Designing a minibinder against a bacterial cupin domain-containing protein

The target is a cupin domain-containing protein from bacteria: MPFVDLNQIQPIEILPGVRIRTPHLNQLMLSYLEMDEGTVVPSHSHPHEQGGILLKGKLELTIGDEVRVVEPGSLFLIPANVPHKAVAVVGPVVVLDVFSPIREDYAALFNKYIPTAPTPKTPASGSGRTSEPTACGPGCDS

The starting binder is: GMTFEEMMEELVEMAYKYKKEEINDDPEDVKLFIKYLRQFVKKYADPDDKPENLFEVFVNLMV

Folding the sequences together gives this model.
Amino acid sequence: MPFVDLNQIQPIEILPGVRIRTPHLNQLMLSYLEMDEGTVVPSHSHPHEQGGILLKGKLELTIGDEVRVVEPGSLFLIPANVPHKAVAVVGPVVVLDVFSPIREDYAALFNKYIPTAPTPKTPASGSGRTSEPTACGPGCDS
Amino acid sequence: GMTFEEMMEELVEMAYKYKKEEINDDPEDVKLFIKYLRQFVKKYADPDDKPENLFEVFVNLMV
């Protein structure tokens, strides 16, 4: 499983003209994002830290109060809970994003709403086995 | 369950609150967010889904 073949992962269209493939480990998620020209990911935030690199096209990124049209090879970092927005000004746009912690699927909801035949090679990504702190039950301190 | 329109009424209120309180209130951005939320619900939701769960899923799909 360490060598991921994107062709074996069905892209998920999260918004019209915006598709992702999100192979992941327990604490690290890669997101291979594709955007058709003129598409927009509206402004939003999430607690997951995000870094990314533009691989193709031109993307207008708004991160907090800063706006820039970035070109292939540009890196960007989005701290937790910082609002951000993306516009594919010259498409097709391809971005590789990294999230940590993983964008946890609400396992049953994501499985229900992800319309594809998932590639079975991905470990149970909706397992909910993220590092939840163990309830400190019977004398976790000796 | 909820009808599509009943679901959207609750989700639109959540969207406006989310945008105003946590993001920003650019009208065009909010309008597009709601448009995509509507398309997401139409494509994926069923009458037994809870609006707050759908909203949370939708927001977490945003990259």
């Amino acid at each position: 499983m360490p060598f991921v073949d994107l062709n074996q992962i069905q892209p998920i269209e999260i918004l019209p003209g915006v598709r992702i493939r999100t192979p992941h480990l327990n604490q690290l998620m890669l997101s291979y994002l594709e955007m058709d020209e003129g598409t927009v990911v509206p402004s939003h935030s999430h607690p997951h830290e995000q870094g990314g690199i533009l691989l193709k096209g031109k993307l207008e990124l708004t991160i907090g109060d800063e706006v820039r049209v970035v070109e292939p090879g540009s890196l960007f970092l989005i701290p937790a809970n910082v609002p951000h927005k993306a516009v594919a000004v010259v498409g097709p746009v391809v971005v590789l994003d990294v999230f940590s912690p993983i964008r946890e699927d609400y396992a049953a909801l994501f499985n229900k709403y992800i319309p594809t035949a998932p590639t079975p090679k991905t470990p149970a990504s909706g397992s909910g086995r993220t590092s939840e702190p163990t309830a400190c039950g019977p004398g976790c301190d000796s | 369950g909820m009808t599509f329109e009943e679901m959207m009424e609750e989700l639109v209120e959540m969207a406006y609150k989310y945008k105003k309180e946590e993001i920003n209130d650019d009208p065009e951005d909010v309008k597009l967010f709601i448009k995509y939320l509507r398309q997401f619900v139409k494509k994926y939701a069923d009458p037994d889904d809870k609006p707050e769960n759908l909203f949370e899923v939708f927001v977490n799909l945003m990259v």

All structures and effects on binding described here are computed, not measured.

What happens with glutamate in place of the binder's Asp29 and alanine in place of its Val57? Asp29 forms a salt bridge with the target's Lys85, touches Pro42 and hydrogen-bonds to the Ser43 backbone, while Val57 rests against target Tyr106, Leu109, Phe110 and Tyr113. Predicted affinity falls far below that of the parent, meaning the best design so far, which stays in use until a mutant beats it. This mutant cannot be placed reliably on the target, and neither swap can be blamed alone.

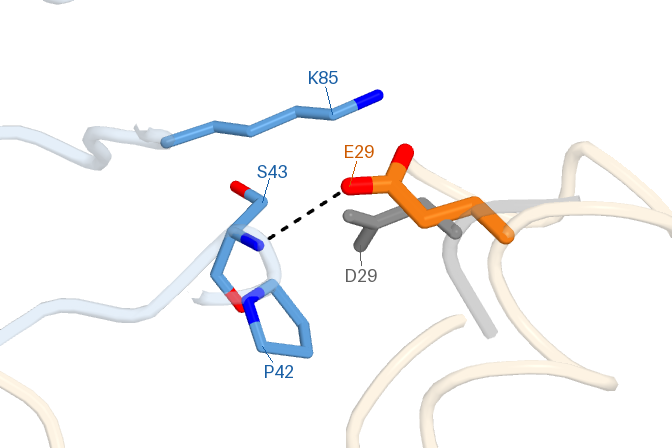
Glutamate in place of Asp29, with the old side chain gray, the new one orange, and target Pro42, Ser43 and Lys85 blue. The close-ups each come from a single predicted structure, whose polar contacts are dashed; some don't hold up in repeat predictions, and the text doesn't count them.

How about leucine in place of both Asp29 and Tyr44, which lies against the target's Tyr113? The pair is predicted to weaken binding greatly, and no dependable binding geometry emerges. Leucine cannot form the salt bridge to target Lys85, though charge may not be everything, since the glutamate mutant keeps it and also fares badly.

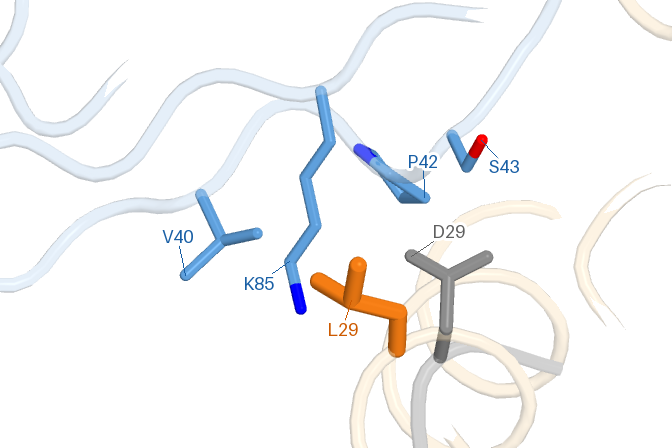
Leucine in place of Asp29, overlaid on the parent's pose near target Val40, Pro42, Ser43 and Lys85.

What follows from tryptophan in place of Asn53 and lysine in place of Met62? Asn53 has no lasting contact, whereas Met62 sits among the target's Leu15, Val41, Pro42 and His44, its backbone hydrogen-bonded to Arg103. The modelled interface deteriorates sharply. The new contacts are uncertain, but a charge in that largely nonpolar site is a plausible cause.

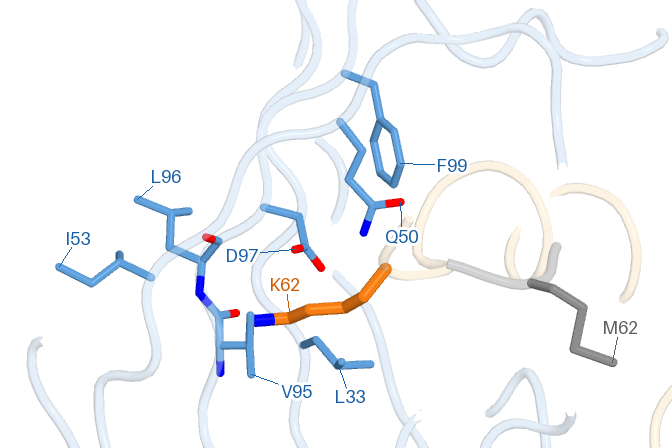
Lysine in place of Met62, overlaid on the parent's pose, with target residues including Leu33, Gln50, Asp97 and Phe99.

What if the binder has alanine in place of Leu32 and leucine in place of Tyr36? Leu32 covers the target's Val40 and Pro42, and Tyr36 covers its Leu15, Pro16 and Pro42. This mutant is predicted to be very harmful to binding, and its position is unresolved. The smaller side chains probably cover too little of this hydrophobic patch.

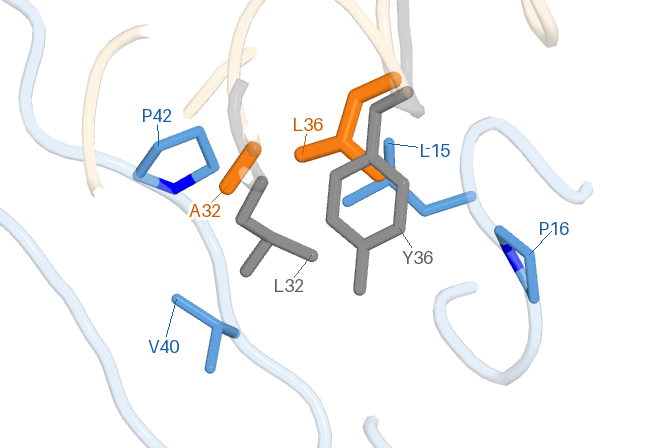
Leucine in place of Tyr36 and alanine in place of Leu32, beside target Leu15, Pro16, Val40 and Pro42.

How does the binder fare with alanine in place of Asp49 and methionine in place of Leu61? Asp49 makes a salt bridge to the target's Lys112 and a hydrogen bond to Tyr113, and Leu61 touches target Ile14 and Phe110. The swaps are predicted to be harmless but bring no gain, so the parent stays. Ala49 loses its hold, while Met61 meets target Ile14 and Leu109 and bonds through its backbone to Tyr106. Either the salt bridge matters little or the new contacts offset its loss.

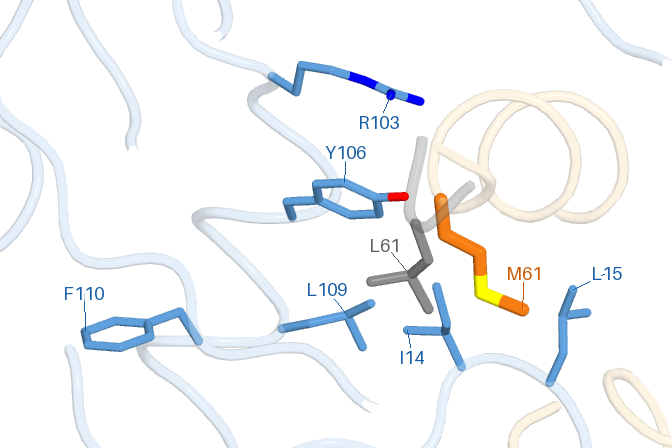
Methionine in place of Leu61, with target residues including Ile14, Tyr106, Leu109 and Phe110.

And with glutamine in place of Leu61, plus alanine in place of Glu56, which only grazes the target's Tyr106? Predicted affinity falls, and the bound arrangement is in doubt. Glutamine is close to methionine in size, so its polarity may be what suits target Ile14 and Phe110 poorly.

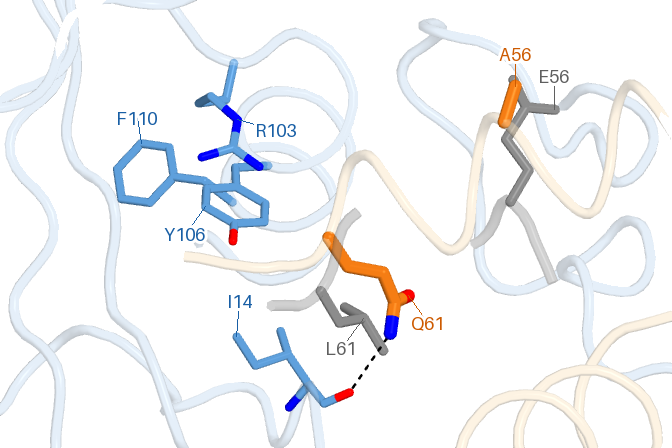
Glutamine in place of Leu61 and alanine in place of Glu56, near target Ile14, Arg103, Tyr106 and Phe110.

What comes of threonine in place of Asn24 and glutamine in place of Phe33? Asn24 brushes the target's Ser43, and Phe33 leans on target Pro42. Together they are predicted to weaken binding. Thr24 keeps the faint contact, but Gln33 scarcely reaches Pro42, suggesting that the aromatic ring against the proline is missed.

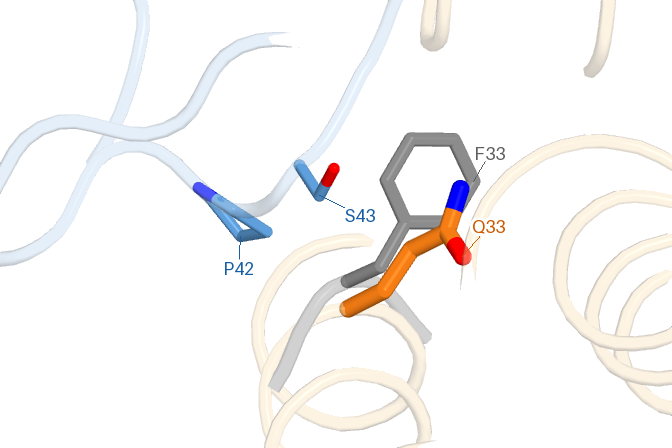
Glutamine in place of Phe33, beside target Pro42 and Ser43.

What about lysine in place of Asp46 and isoleucine in place of Met62? Asp46 just reaches the target's Lys112, and Met62 fills the site around target Leu15 and Val41. The modelled interface deteriorates, leaving no trustworthy contacts to inspect. Isoleucine's branch next to the backbone may fit badly, or Lys46 may be repelled by target Lys112.

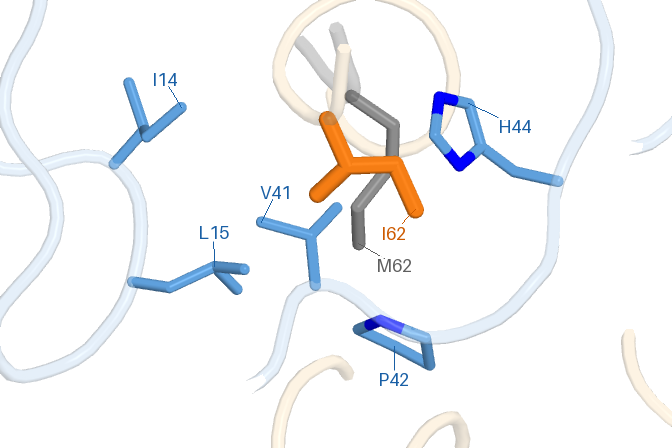
Isoleucine in place of Met62, among target Ile14, Leu15, Val41, Pro42 and His44.

What changes with tyrosine in place of Lys19, which hydrogen-bonds to the target's Ser43 backbone, and leucine in place of that same Met62? Predicted affinity rises, and this mutant becomes the parent. Tyr19 keeps the bond and also lies against Ser43, although binder Asp29 loses its contacts with target Pro42 and Ser43. Leu62 retains methionine's contacts and adds a backbone hydrogen bond to target His44. A closer fit at either position could explain the gain.

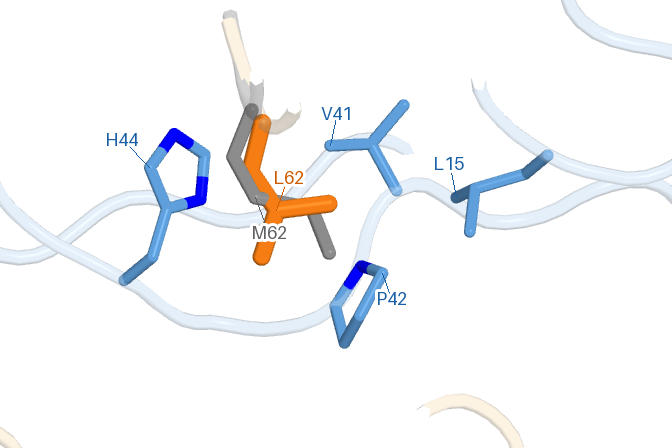
Leucine in place of Met62, among target Leu15, Val41, Pro42 and His44.

How does this parent respond to arginine in place of Lys17 and isoleucine in place of Val57? Lys17 makes no regular contact, and Val57 now touches the target's Leu109 and Tyr113. Predicted affinity is about the same, so neither swap is kept. Arg17 finds no stable partner and Ile57 meets the same residues as valine, so the added bulk seems to contribute little.

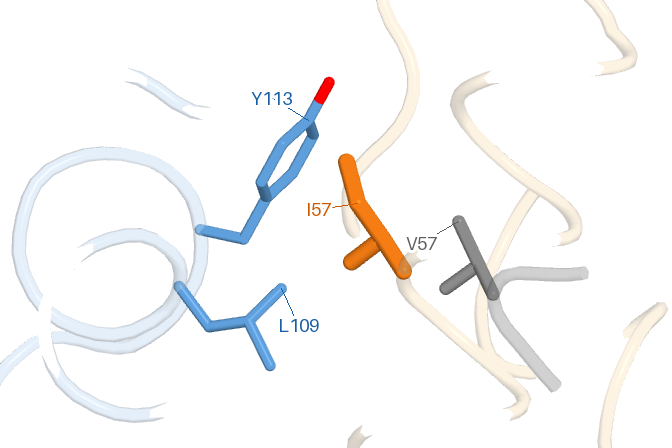
Isoleucine in place of Val57, against target Leu109 and Tyr113.

What is the effect of serine in place of Tyr44 and valine in place of Leu62? Tyr44 lies on the target's Tyr113 and Ile114, and Leu62 on its Leu15, Val41, Pro42 and His44. The swaps are predicted to weaken binding severely, with no clear placement of the binder. Both shorten a side chain, which may leave gaps in separate patches.

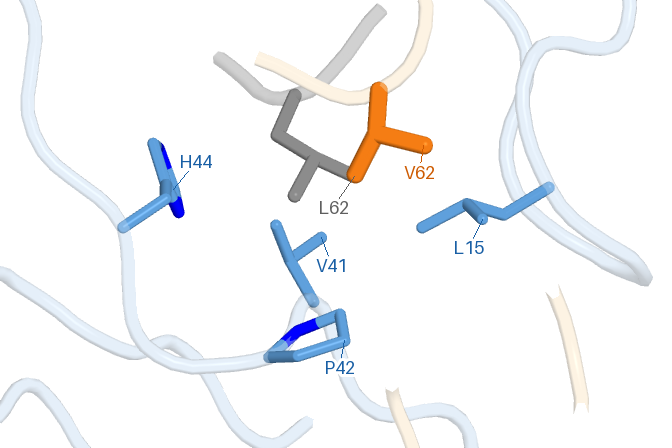
Valine in place of Leu62, among target Leu15, Val41, Pro42 and His44.

At the same sites, what about valine in place of Tyr44 and histidine in place of Leu62? This combination is predicted to be harmful, though less drastically. Val44 holds the target's Tyr113 but loses Ile114, while His62 keeps all of leucine's partners. The cost may lie in that lost contact or in histidine's greater polarity.

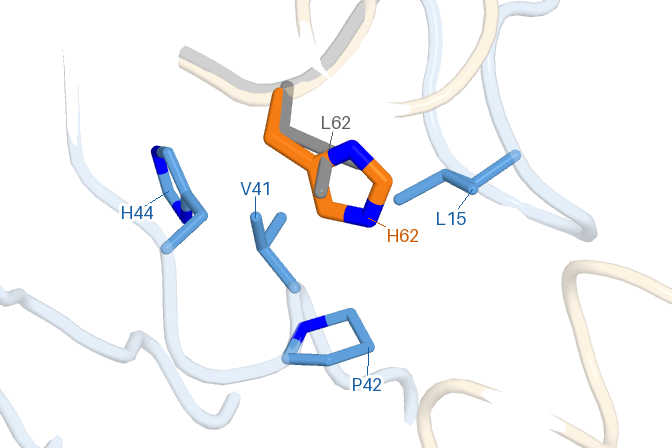
Histidine in place of Leu62, among target Leu15, Val41, Pro42 and His44.

What happens with methionine in place of Tyr18 and the original lysine in place of Tyr19? The tyrosines hydrogen-bond to the target's backbone at Ser45 and Ser43, respectively. Predicted affinity falls. Lys19 still bonds to Ser43, and binder Asp29 regains its bond there, but Met18 makes no lasting contact and binder Ile23 pulls away from target Ser43, His44 and Pro83. Tyr18 may help seat the first helix, though its effect is not isolated.

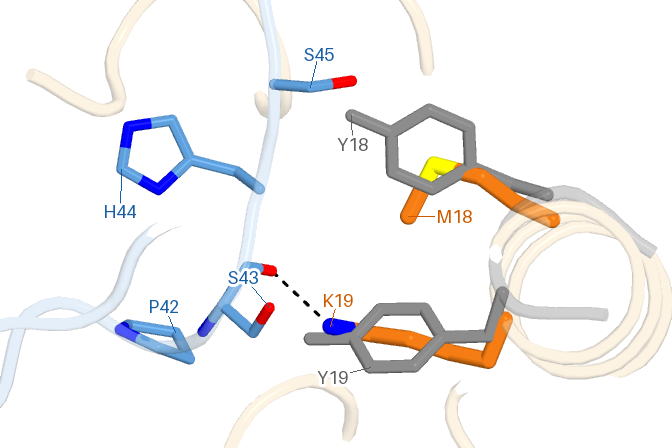
Lysine in place of Tyr19 and methionine in place of Tyr18, along target Pro42, Ser43, His44 and Ser45.

How does valine do in place of both Leu61 and Leu62? Leu61 now touches the target's Ile14, Phe110 and Ile114, and Leu62 its Leu15, Val41, Pro42 and His44. The modelled interface deteriorates greatly. Val61 loses Ile114, and Val62 loses Val41, Pro42 and the backbone bonds to target His44 and Arg103. Valine is probably too short, and its branching may displace the binder's backbone.

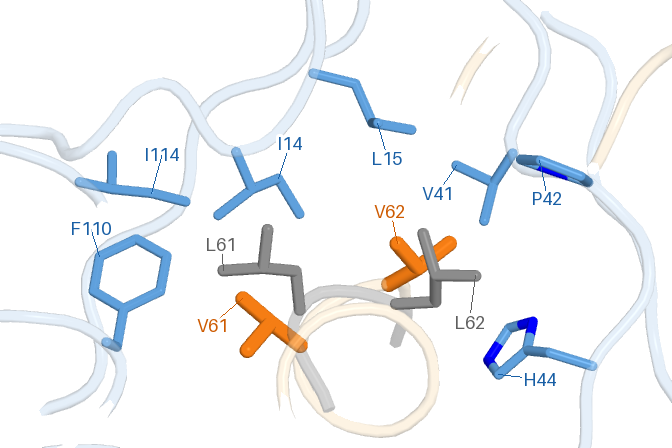
Valine in place of Leu61 and Leu62, with target residues including Ile14, Leu15, Val41, His44 and Phe110.

What of aspartate in place of Tyr19 and phenylalanine in place of Ile23? Tyr19 holds the target's Ser43, and Ile23 nestles against target Ser43, His44, Ser45 and Pro83. Predicted affinity falls steeply, and the complex is too uncertain to read. Aspartate may not reach the target's backbone, and phenylalanine may crowd the loop.

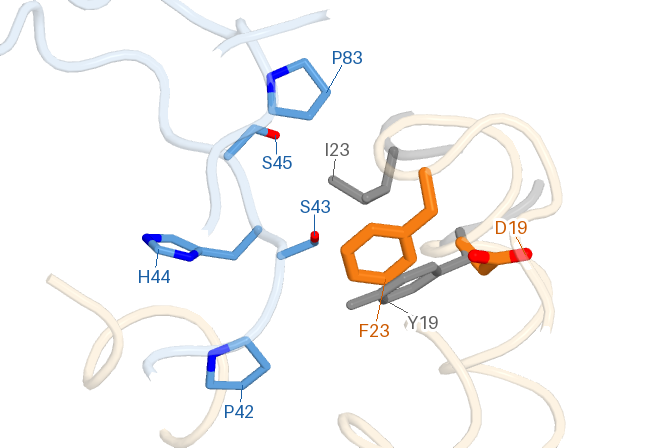
Phenylalanine in place of Ile23 and aspartate in place of Tyr19, overlaid on the parent's pose near target Ser43, His44, Ser45 and Pro83.

What results from lysine in place of Asn24 and serine in place of Phe33? As before, Asn24 skims the target's Ser43 and Phe33 covers its Pro42. The pair is predicted to weaken binding. Lys24 only grazes target Asp65 and Ser33 hardly meets Pro42. Contacts gained elsewhere, including binder Leu32 on that proline, do not compensate, which again suggests that the ring matters.

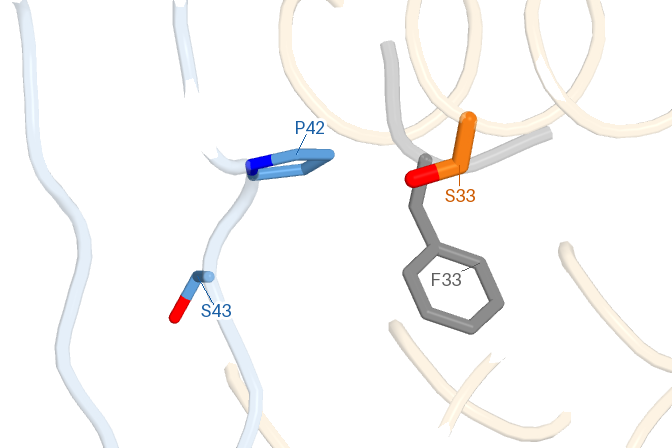
Serine in place of Phe33, beside target Pro42 and Ser43.

What happens with alanine in place of Val57 and proline in place of Val63? Val57 touches the target's Leu109 and Tyr113. Val63, the binder's C-terminal residue, touches target Ile14, Leu33 and Phe99 and hydrogen-bonds through its backbone to His44 and His84. The modelled interface improves greatly, and both swaps are kept. Pro63 lies against target Ile14 and Val41, and its backbone now bonds to His46 and Gln50 as well as His44 and His84. Ala57 retains only Tyr113, and binder Leu61 and Leu62 give up target Ile14 and Val41, respectively. Proline's rigid ring may aim the chain end at this polar cluster, though the swaps are not tested apart. Since Ala57 is tolerated here, Glu29 becomes the likelier problem in the first mutant.

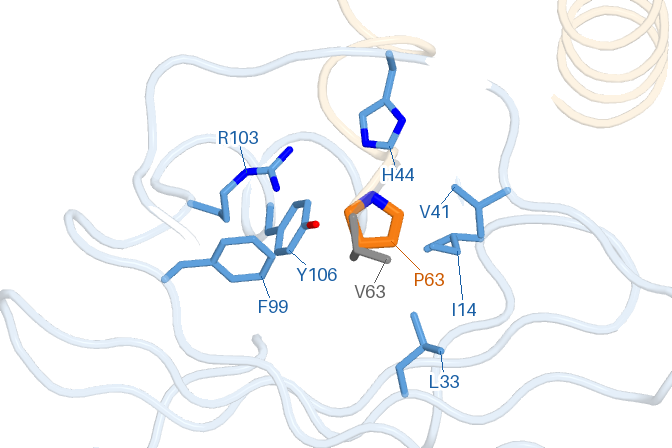
Proline in place of Val63, with target residues including Ile14, Leu33, Val41, His44 and Phe99.

The best design carries tyrosine in place of Lys19, alanine in place of Val57, leucine in place of Met62 and proline in place of Val63, and is predicted to bind far more strongly than the starting binder. Its sequence is: GMTFEEMMEELVEMAYKYYKEEINDDPEDVKLFIKYLRQFVKKYADPDDKPENLFEAFVNLLP

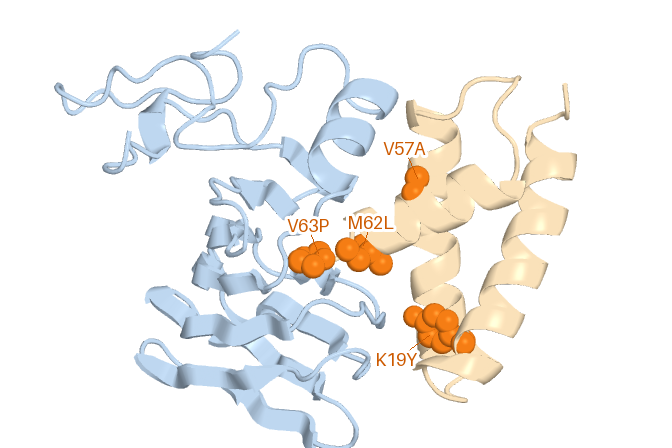
The whole final complex, with the target pale blue, the binder pale orange and the changed side chains as orange spheres.

The predictions favor a binder whose C-terminal tail combines hydrophobic fit with backbone hydrogen bonds to the target's His44, His46, Gln50, His84 and Arg103. That means leucine or perhaps methionine at binder position 61, leucine at 62 and proline at 63. Elsewhere on the binder they favor large side chains at 32, 33 and 36 over the target's Leu15, Val40 and Pro42, tyrosines at 18 and 19 with isoleucine at 23 along the target's Ser43 loop, aspartate at 29 facing target Lys85, and tyrosine at 44 against target Tyr113 and Ile114. Binder positions 49 and 57 appear more forgiving.

Because every swap comes paired with another, these preferences are inferences. With that caution, the predictions argue against charged, polar or beta-branched side chains at binder position 62, glutamine or valine at 61, replacing Asp29, extra bulk at 23, and trading the aromatic rings at 18, 33, 36 or 44 for smaller side chains.